User: I have a nanobody designed against an HD domain-containing protein from Flavobacteriaceae.

Target: MTAMTIKSITRYCSEILQNDKCKNLPFHNFAHTQEVIDNVFLISNAIGLQPKEVDFIAIAACFHDTGFSETYEGHEEVSKRLAAQYLSKTNCSQTEIERVLSCIDATKMPQNPLNVYDKVLCDADLFHLGTTNYMYRNMLLRKEWELFCDTVMTDKEWHLLNIKFLEEYRFKTAYGKEVLEKGKQENLNKLKQLIRIR

Starting nanobody: QGQLVESGGGLVQPGGSLRLSCADAGDGFSAGSLAWYRQAPGKERELVARIKRDGRAVYADFVKGRFTISRDNAKSTLYLQMNSLKPEDTAMYYCARPELEAYDYDGSYYWGQGTRVTVSA

The two are predicted to dock like this:
Amino acid sequence: MTAMTIKSITRYCSEILQNDKCKNLPFHNFAHTQEVIDNVFLISNAIGLQPKEVDFIAIAACFHDTGFSETYEGHEEVSKRLAAQYLSKTNCSQTEIERVLSCIDATKMPQNPLNVYDKVLCDADLFHLGTTNYMYRNMLLRKEWELFCDTVMTDKEWHLLNIKFLEEYRFKTAYGKEVLEKGKQENLNKLKQLIRIR
Amino acid sequence: QGQLVESGGGLVQPGGSLRLSCADAGDGFSAGSLAWYRQAPGKERELVARIKRDGRAVYADFVKGRFTISRDNAKSTLYLQMNSLKPEDTAMYYCARPELEAYDYDGSYYWGQGTRVTVSA
């Protein structure tokens, strides 16, 4: 990847996400992609990865949601295809391409990361679960389900769904376990209070 | 978290009709799209029809206008009217809804135990 930069790949993927099928997604938009890229660098630095290792995770982050330009269901497979098509025109080896595709695949729910690079992208993708921005991000996903997925739940149903998820979900990296799990517990407590107040 | 319960299956002659019903007392039955699937002996489970919350429906090609899917959101009930039945329609019929999990919209289906339809020549 001698001539490629994260900036140029980010711009390329941002244009894919301006597609009419996905440009108005409340949650899975370019702002989310940029946040995931930033979280990849933050987590990777905190756990001591080398810059070359981080670049492939960041490329995977750029592409990981580009499949929404074609489909909501199964977007990860389309994202992998778009990434493979782009990277095949670069100096990337097949091994390097497969590393990027593995990271993208690991974001498919339920997450099944096979290595540290997969774990970084998984934690970066769900980083907001462990932050004070969780409630806002969660509301955007709820709106997205209503507008694009024909799925409308009551407040109680939505909160219980998310309580179950937060109780079961575990961050994968040392950073996620040591830092993000604490914020996740605070958000879980907030959701549980919302159920009790009703 | 209800239990999906299908009913209305049975033995019928070719050209006959059956009306399948599916009920669920649990929360979330009316939250999204609902579907009927079928599985004939030795075959994979296949989509028969899917219906959105607003009643718009999609049918498998083999239906060819013979079946009608409908839903009553107030009663939390899903229906499949099957007309002009053929021996190849013989299968277990399953009511399905998405098994909704946070961050996993396109996950798996939650299934009922099925109701058997037999069309004997």
């Amino acid at each position: 990847m001698t001539a490629m930069t994260i900036k140029s790949i980010t711009r390329y993927c941002s244009e894919i996400l301006q597609n009419d099928k996905c440009k108005n997604l409340p949650f899975h938009n370019f702002a989310h992609t940029q946040e995931v890229i930033d979280n990849v660098f933050l987590i990777s630095n905190a756990i001591g990865l080398q810059p070359k290792e981080v670049d492939f995770i960041a490329i995977a982050a750029c592409f990981h949601d580009t499949g929404f330009s074609e489909t909501y269901e199964g977007h990860e497979e389309v994202s992998k295809r778009l990434a493979a098509q782009y990277l095949s025109k670069t100096n990337c080896s097949q091994t390097e391409i497969e590393r990027v595709l593995s990271c993208i695949d690991a974001t498919k729910m339920p997450q099944n990361p096979l290595n540290v690079y997969d774990k970084v992208l998984c934690d970066a993708d769900l980083f907001h679960l462990g932050t004070t921005n969780y409630m806002y991000r969660n509301m955007l996903l709820r709106k997205e389900w209503e507008l694009f997925c024909d799925t409308v739940m009551t407040d109680k149903e939505w909160h219980l769904l998310n309580i179950k998820f937060l109780e079961e979900y575990r961050f994968k990296t040392a950073y996620g376990k040591e830092v993000l799990e604490k914020g996740k517990q605070e958000n879980l407590n907030k959701l549980k209070q919302l159920i009790r107040i009703r | 978290q209800g239990q999906l319960v299908e009913s209305g299956g049975g033995l019928v002659q070719p050209g006959g009709s059956l009306r399948l019903s599916c009920a669920d007392a649990g929360d979330g039955f009316s939250a999204g799209s609902l579907a009927w699937y079928r599985q004939a002996p030795g075959k994979e489970r296949e989509l028969v029809a899917r219906i959105k919350r607003d009643g718009r429906a999609v049918y498998a090609d083999f239906v060819k206008g013979r079946f009608t899917i409908s839903r009553d959101n107030a009663k939390s009930t899903l229906y499949l009217q099957m007309n002009s039945l053929k021996p190849e329609d013989t299968a277990m019929y399953y009511c399905a809804r998405p098994e909704l999990e946070a961050y996993d919209y396109d996950g798996s289906y939650y299934w009922g135990q099925g109701t058997r339809v037999t069309v004997s020549a």

How does it sit?

Advisor: The binder's CDR3 supplies most contacts. Its Tyr103 nestles among target Phe27, Leu126, His128, Leu129, Leu141 and Phe165, with binder Ala102 and Tyr105 packing nearby. CDR1 and CDR2 hold the target loop around Asp150 and Val152. Numbering is sequential along each chain. All structures and effects on binding here are computed, not measured.

User: What does changing binder serine 108 to isoleucine do?

Advisor: It brings a large predicted loss. Ser108 has no lasting target contact, and the variant cannot be placed reliably, so contacts don't explain this.

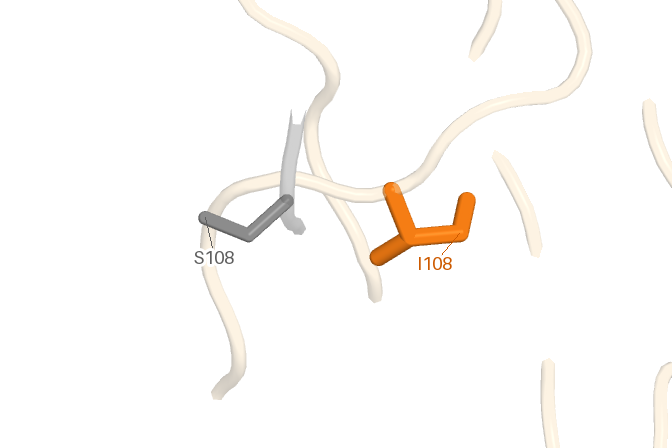
Serine 108 to isoleucine, overlaid on the earlier pose, with the old side chain gray, the new orange and no target residue (otherwise blue) near enough to draw. Dashes in these pictures mark polar contacts in a single prediction; a bond that most other predictions lack is treated as absent in the text.

User: And alanine 102 to leucine?

Advisor: It is predicted to be harmless. Leucine keeps alanine's contacts with target Leu161, Asn162 and Phe165 and reaches Trp145 and Trp158, without evident benefit. The starting design remains the current lead.

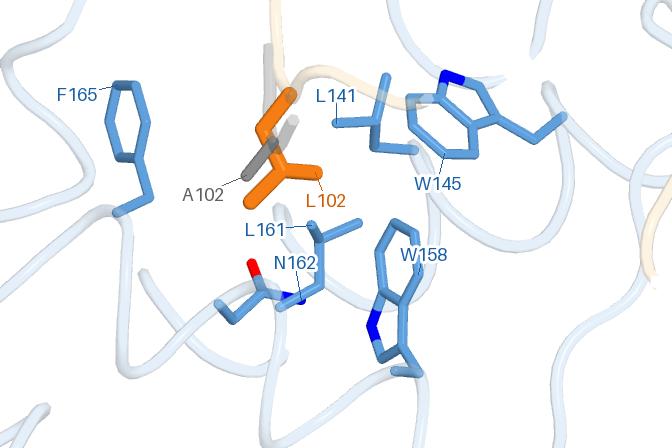
Alanine 102 to leucine, with target Trp145, Trp158, Leu161, Asn162 and Phe165.

User: What about glycine 32 to threonine with tyrosine 105 to phenylalanine?

Advisor: This variant is predicted to bind more tightly and becomes the current lead. Thr32 rests against target Thr151, which glycine only grazes. Phe105 keeps the ring against target Tyr72, Trp145 and Cys149, but loses the Glu73 contact and the hydrogen bond to Cys149's backbone. This round cannot separate the two changes.

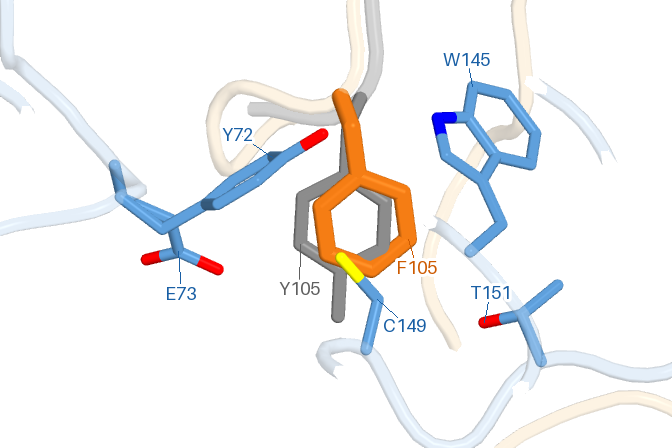
Tyrosine 105 to phenylalanine, with target Tyr72, Glu73, Trp145 and Cys149.

User: Threonine 32 to valine?

Advisor: Predicted binding is about the same. Valine only brushes target Asp150 and Thr151, but its similar branched shape may suffice. Threonine stays.

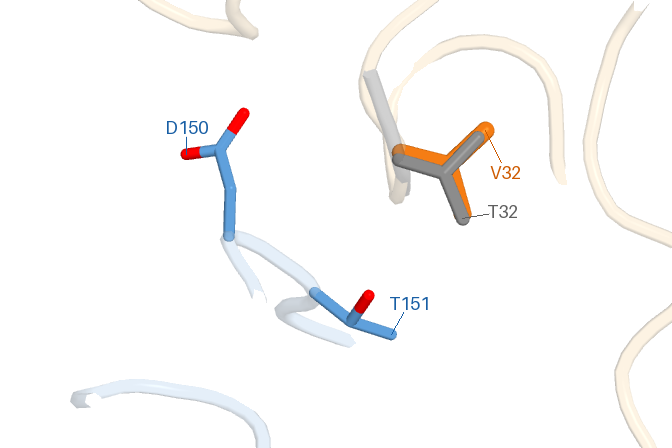
Threonine 32 to valine, beside target Asp150 and Thr151.

User: Phenylalanine 105 to asparagine?

Advisor: The modelled interaction gets much weaker, and no reliable pose emerges. A small polar amide probably cannot replace a ring lying against target Tyr72, Trp145 and Cys149.

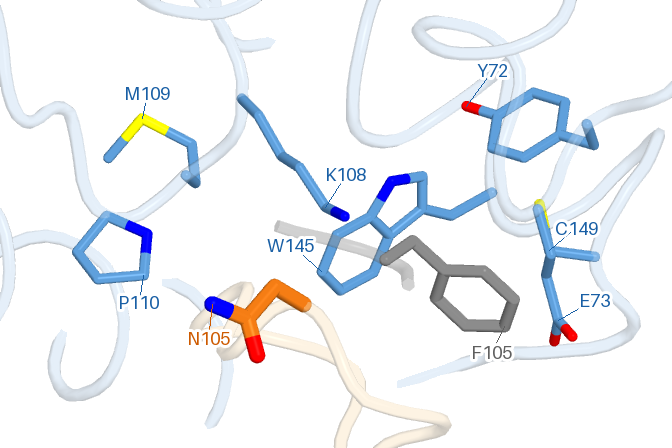
Phenylalanine 105 to asparagine, overlaid on the earlier pose near target Tyr72, Trp145 and Cys149.

User: How does aspartate 104 to asparagine fare?

Advisor: It is predicted to stabilize the complex and is carried forward. Both residues lie against target Met109. Binder Phe105 now touches target Glu73, and binder Asp106 is no longer close to the like charge of target Glu76. Shedding a negative charge plausibly suits this acidic neighborhood.

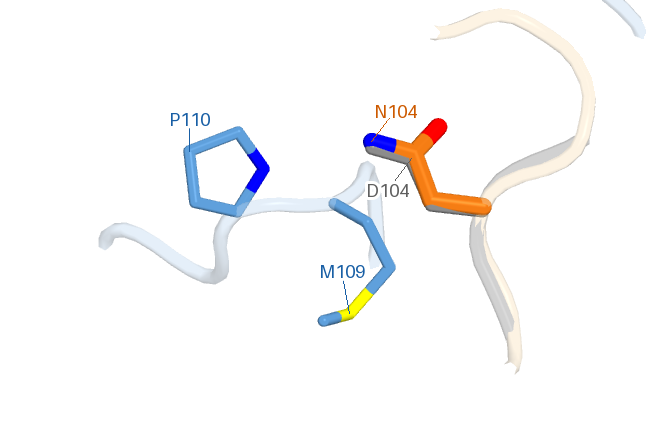
Aspartate 104 to asparagine, with target Met109 and Pro110.

User: Alanine 102 to tryptophan?

Advisor: That is predicted to be very harmful. Residue 102 leaves target Leu161, Asn162 and Phe165 for Pro110, while binder Tyr109 gains a hydrogen bond to target Glu73. A site that accepts leucine apparently cannot fit tryptophan.

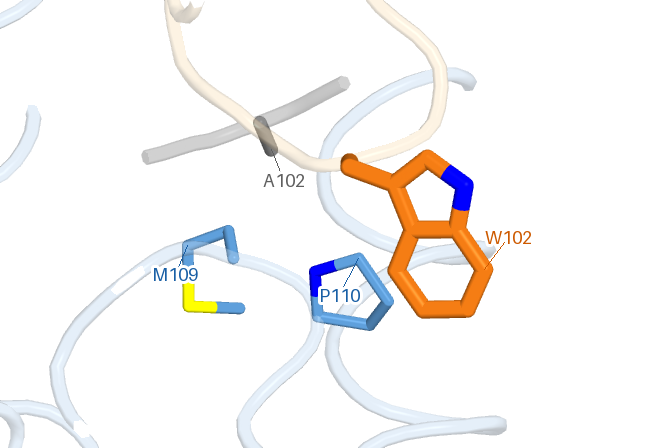
Alanine 102 to tryptophan, with the old binder overlaid on the new pose near target Met109 and Pro110.

User: Alanine 31 to arginine together with aspartate 106 to arginine?

Advisor: The modelled interaction holds level, so neither is kept. Arg31 forms a salt bridge with target Glu157, Arg106 forms one with target Glu73, and binder Thr32 gains a hydrogen bond. However, binder Ala102, Tyr103 and Phe105 lose contacts with target Asn162, Asn138 and Glu73, respectively. Those losses, or the cost of taking charges out of water, may offset the bridges.

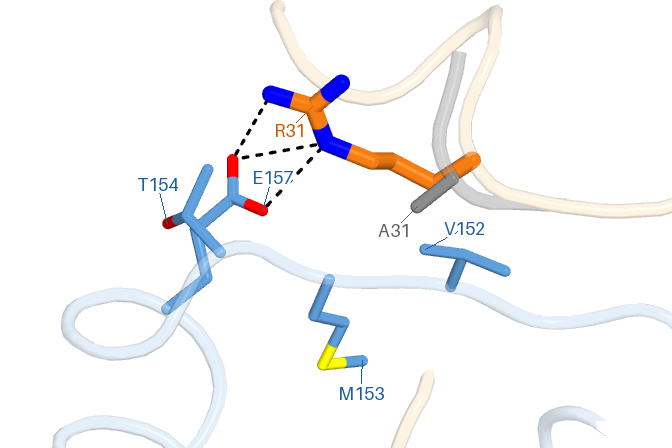
Alanine 31 to arginine, with target Val152 and Glu157.

User: What if phenylalanine 105 goes back to tyrosine?

Advisor: There is no clear predicted gain or loss. The hydroxyl bonds to target Thr151 and the Cys149 backbone, while the Glu73 contact goes. The ring seems to be what matters, and Phe105 stays.

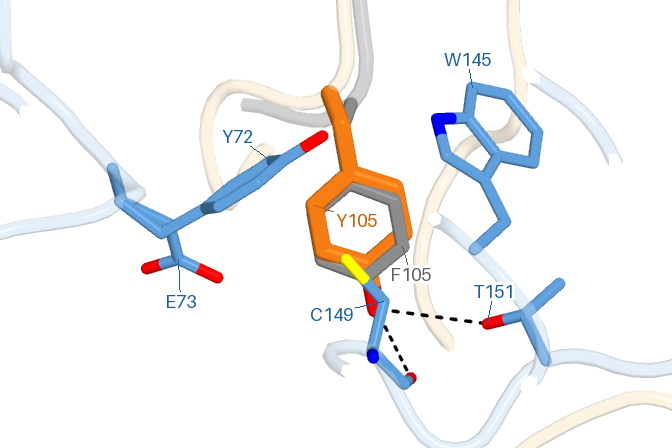
Phenylalanine 105 to tyrosine, with target Tyr72, Trp145, Cys149 and Thr151.

User: Lysine 52 to arginine?

Advisor: It is predicted to be harmless, but is not adopted. Both side chains lean on target Asp150, and arginine's added salt bridge brings no apparent advantage.

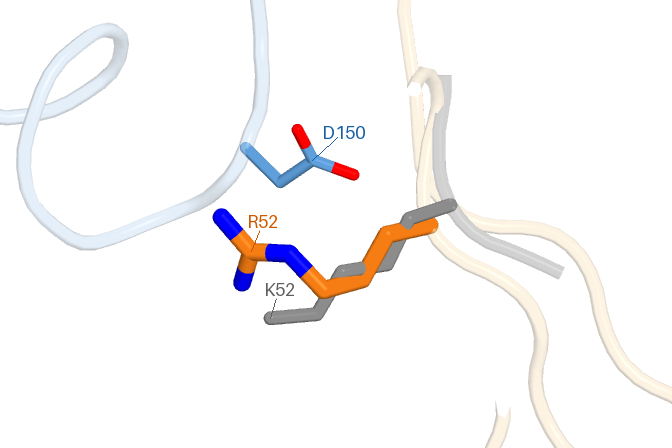
Lysine 52 to arginine, beside target Asp150.

User: Aspartate 106 to glycine?

Advisor: This is a predicted gain and joins the current lead. Either residue only skims target Glu73. Binder Thr32 and Tyr109 gain hydrogen bonds to target Thr151 and Glu73, respectively, while binder Ala102 loses target Asn162 and Tyr103 its bond to target Asn138. Glycine may let the loop settle differently. Charge relief could contribute, though the paired arginine changes also remove this aspartate without a net benefit.

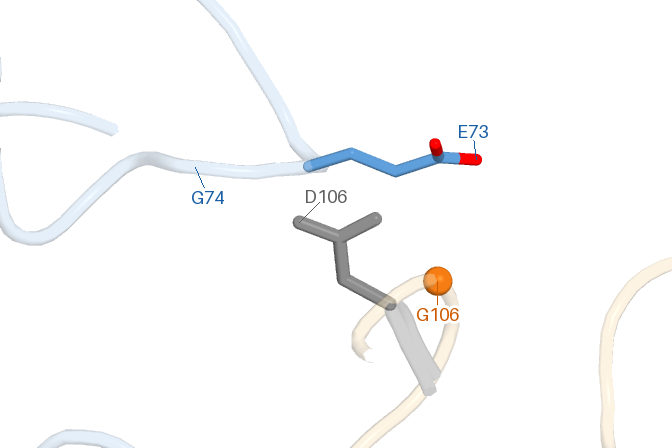
Aspartate 106 to glycine, near target Glu73 and Gly74.

User: And phenylalanine 105 to tyrosine on this background?

Advisor: Predicted binding is again essentially unchanged. Tyrosine bonds to target Thr151 and the Cys149 backbone, but binder Thr32 loses its own bond to Thr151, possibly an even trade. Phe105 remains.

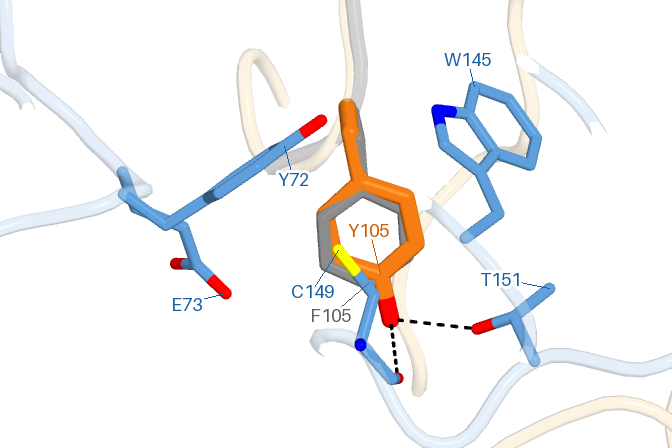
Phenylalanine 105 to tyrosine, with target Tyr72, Glu73, Trp145, Cys149 and Thr151.

User: Arginine 53 to phenylalanine plus tyrosine 109 to glycine?

Advisor: The variant is predicted to bind far more weakly. Phe53 keeps the backbone hydrogen bond to target Asp150 and the contact with Val152, but loses arginine's salt bridge and other side-chain contacts with Asp150. Gly109 gives up the bond to target Glu73. Either change, or both, could be responsible.

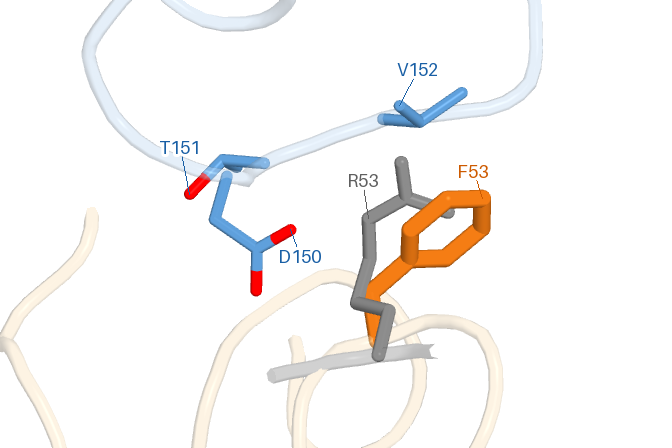
Arginine 53 to phenylalanine, with target Asp150, Thr151 and Val152.

User: Threonine 32 to tyrosine with lysine 52 to asparagine?

Advisor: Together they are predicted to destabilize the complex greatly. Tyr32 loses threonine's packing and hydrogen bond with target Thr151. Asn52 still meets target Asp150, but without a complementary charge. Bulk or lost charge may explain it, even though binder Tyr103 regains its bond to target Asn138.

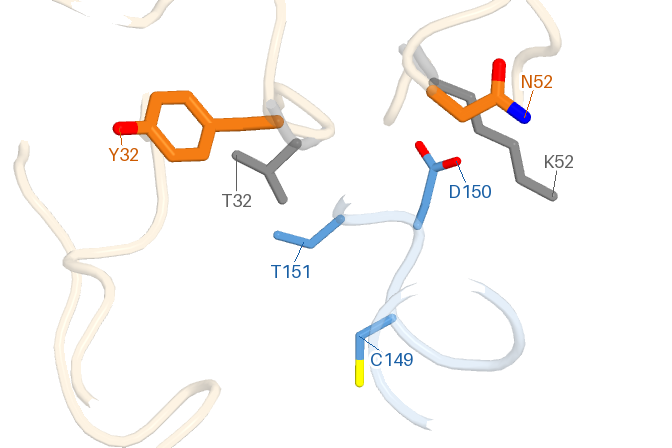
Threonine 32 to tyrosine and lysine 52 to asparagine, with target Cys149, Asp150 and Thr151.

User: Phenylalanine 105 to valine?

Advisor: The modelled interaction gets weaker. Valine still reaches target Tyr72, Trp145 and Cys149, but not Glu73. Binder Leu100 also loses target Trp145, and binder Ala102 loses target Leu161. A small hydrophobic group seems only a partial substitute for a ring.

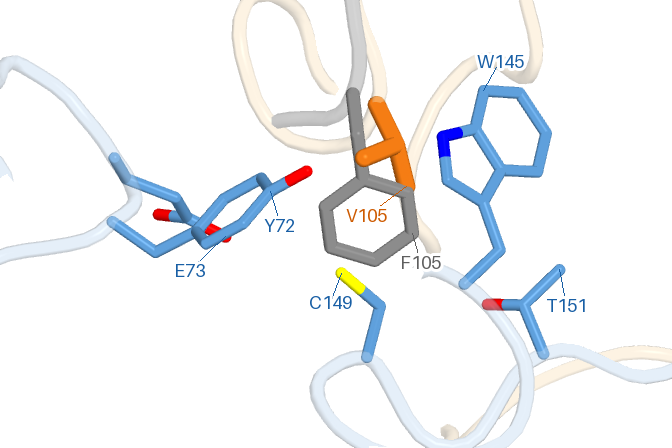
Phenylalanine 105 to valine, with target Tyr72, Glu73, Trp145 and Cys149.

User: Alanine 31 to glycine and alanine 102 to lysine?

Advisor: The pair gives a large predicted loss. Gly31 preserves the backbone bond to target Val152. Lys102 hydrogen-bonds to target Asn138 and Asn162 but brings a charge beside hydrophobic Leu141 and Phe165, and binder Phe105 loses target Glu73. Burying that charge may be costly, though glycine's flexibility could also matter.

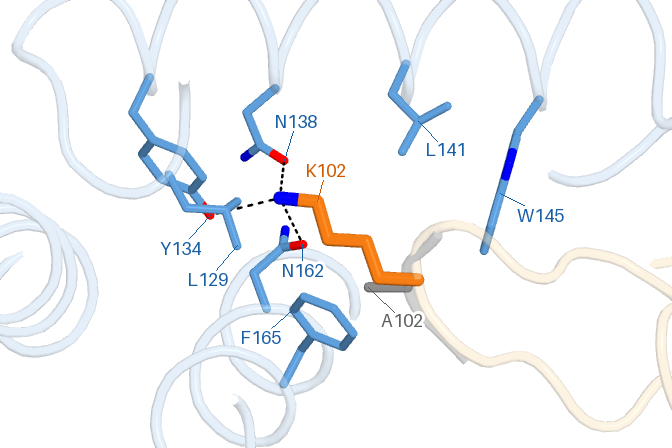
Alanine 102 to lysine, with target Asn138, Leu141, Asn162 and Phe165.

User: Which design ranks highest overall?

Advisor: The one carrying Thr32, Asn104, Phe105 and Gly106. It is predicted to bind far more tightly than the start, with a confidently modelled interface.

Its sequence: QGQLVESGGGLVQPGGSLRLSCADAGDGFSATSLAWYRQAPGKERELVARIKRDGRAVYADFVKGRFTISRDNAKSTLYLQMNSLKPEDTAMYYCARPELEAYNFGGSYYWGQGTRVTVSA

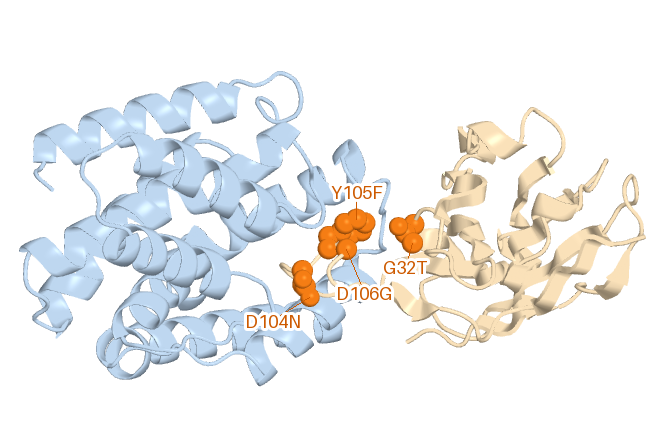
The final complex, with the target pale blue, the binder pale orange and side chains differing from the start as orange spheres.

User: So what does this target want from a binder?

Advisor: The predictions favor a CDR3 that presents hydrophobic side chains: an aromatic ring at 105 against target Tyr72 and Trp145, and alanine or leucine at 102 against target Leu161 and Phe165. Binder Leu100 and Tyr103 also carry the interface, although neither is varied. Near the target's acidic loop, asparagine at binder 104 and glycine at 106 are preferred to aspartate.

Along target Asp150 to Val152, the predictions favor threonine or valine at binder 32 and keeping positive residues at 52 and 53, though the evidence for both rests largely on paired changes. They disfavor tryptophan at 102, asparagine or valine at 105, and possibly lysine at 102 or tyrosine at 32. Extra salt bridges and hydrogen bonds do not by themselves ensure a predicted gain.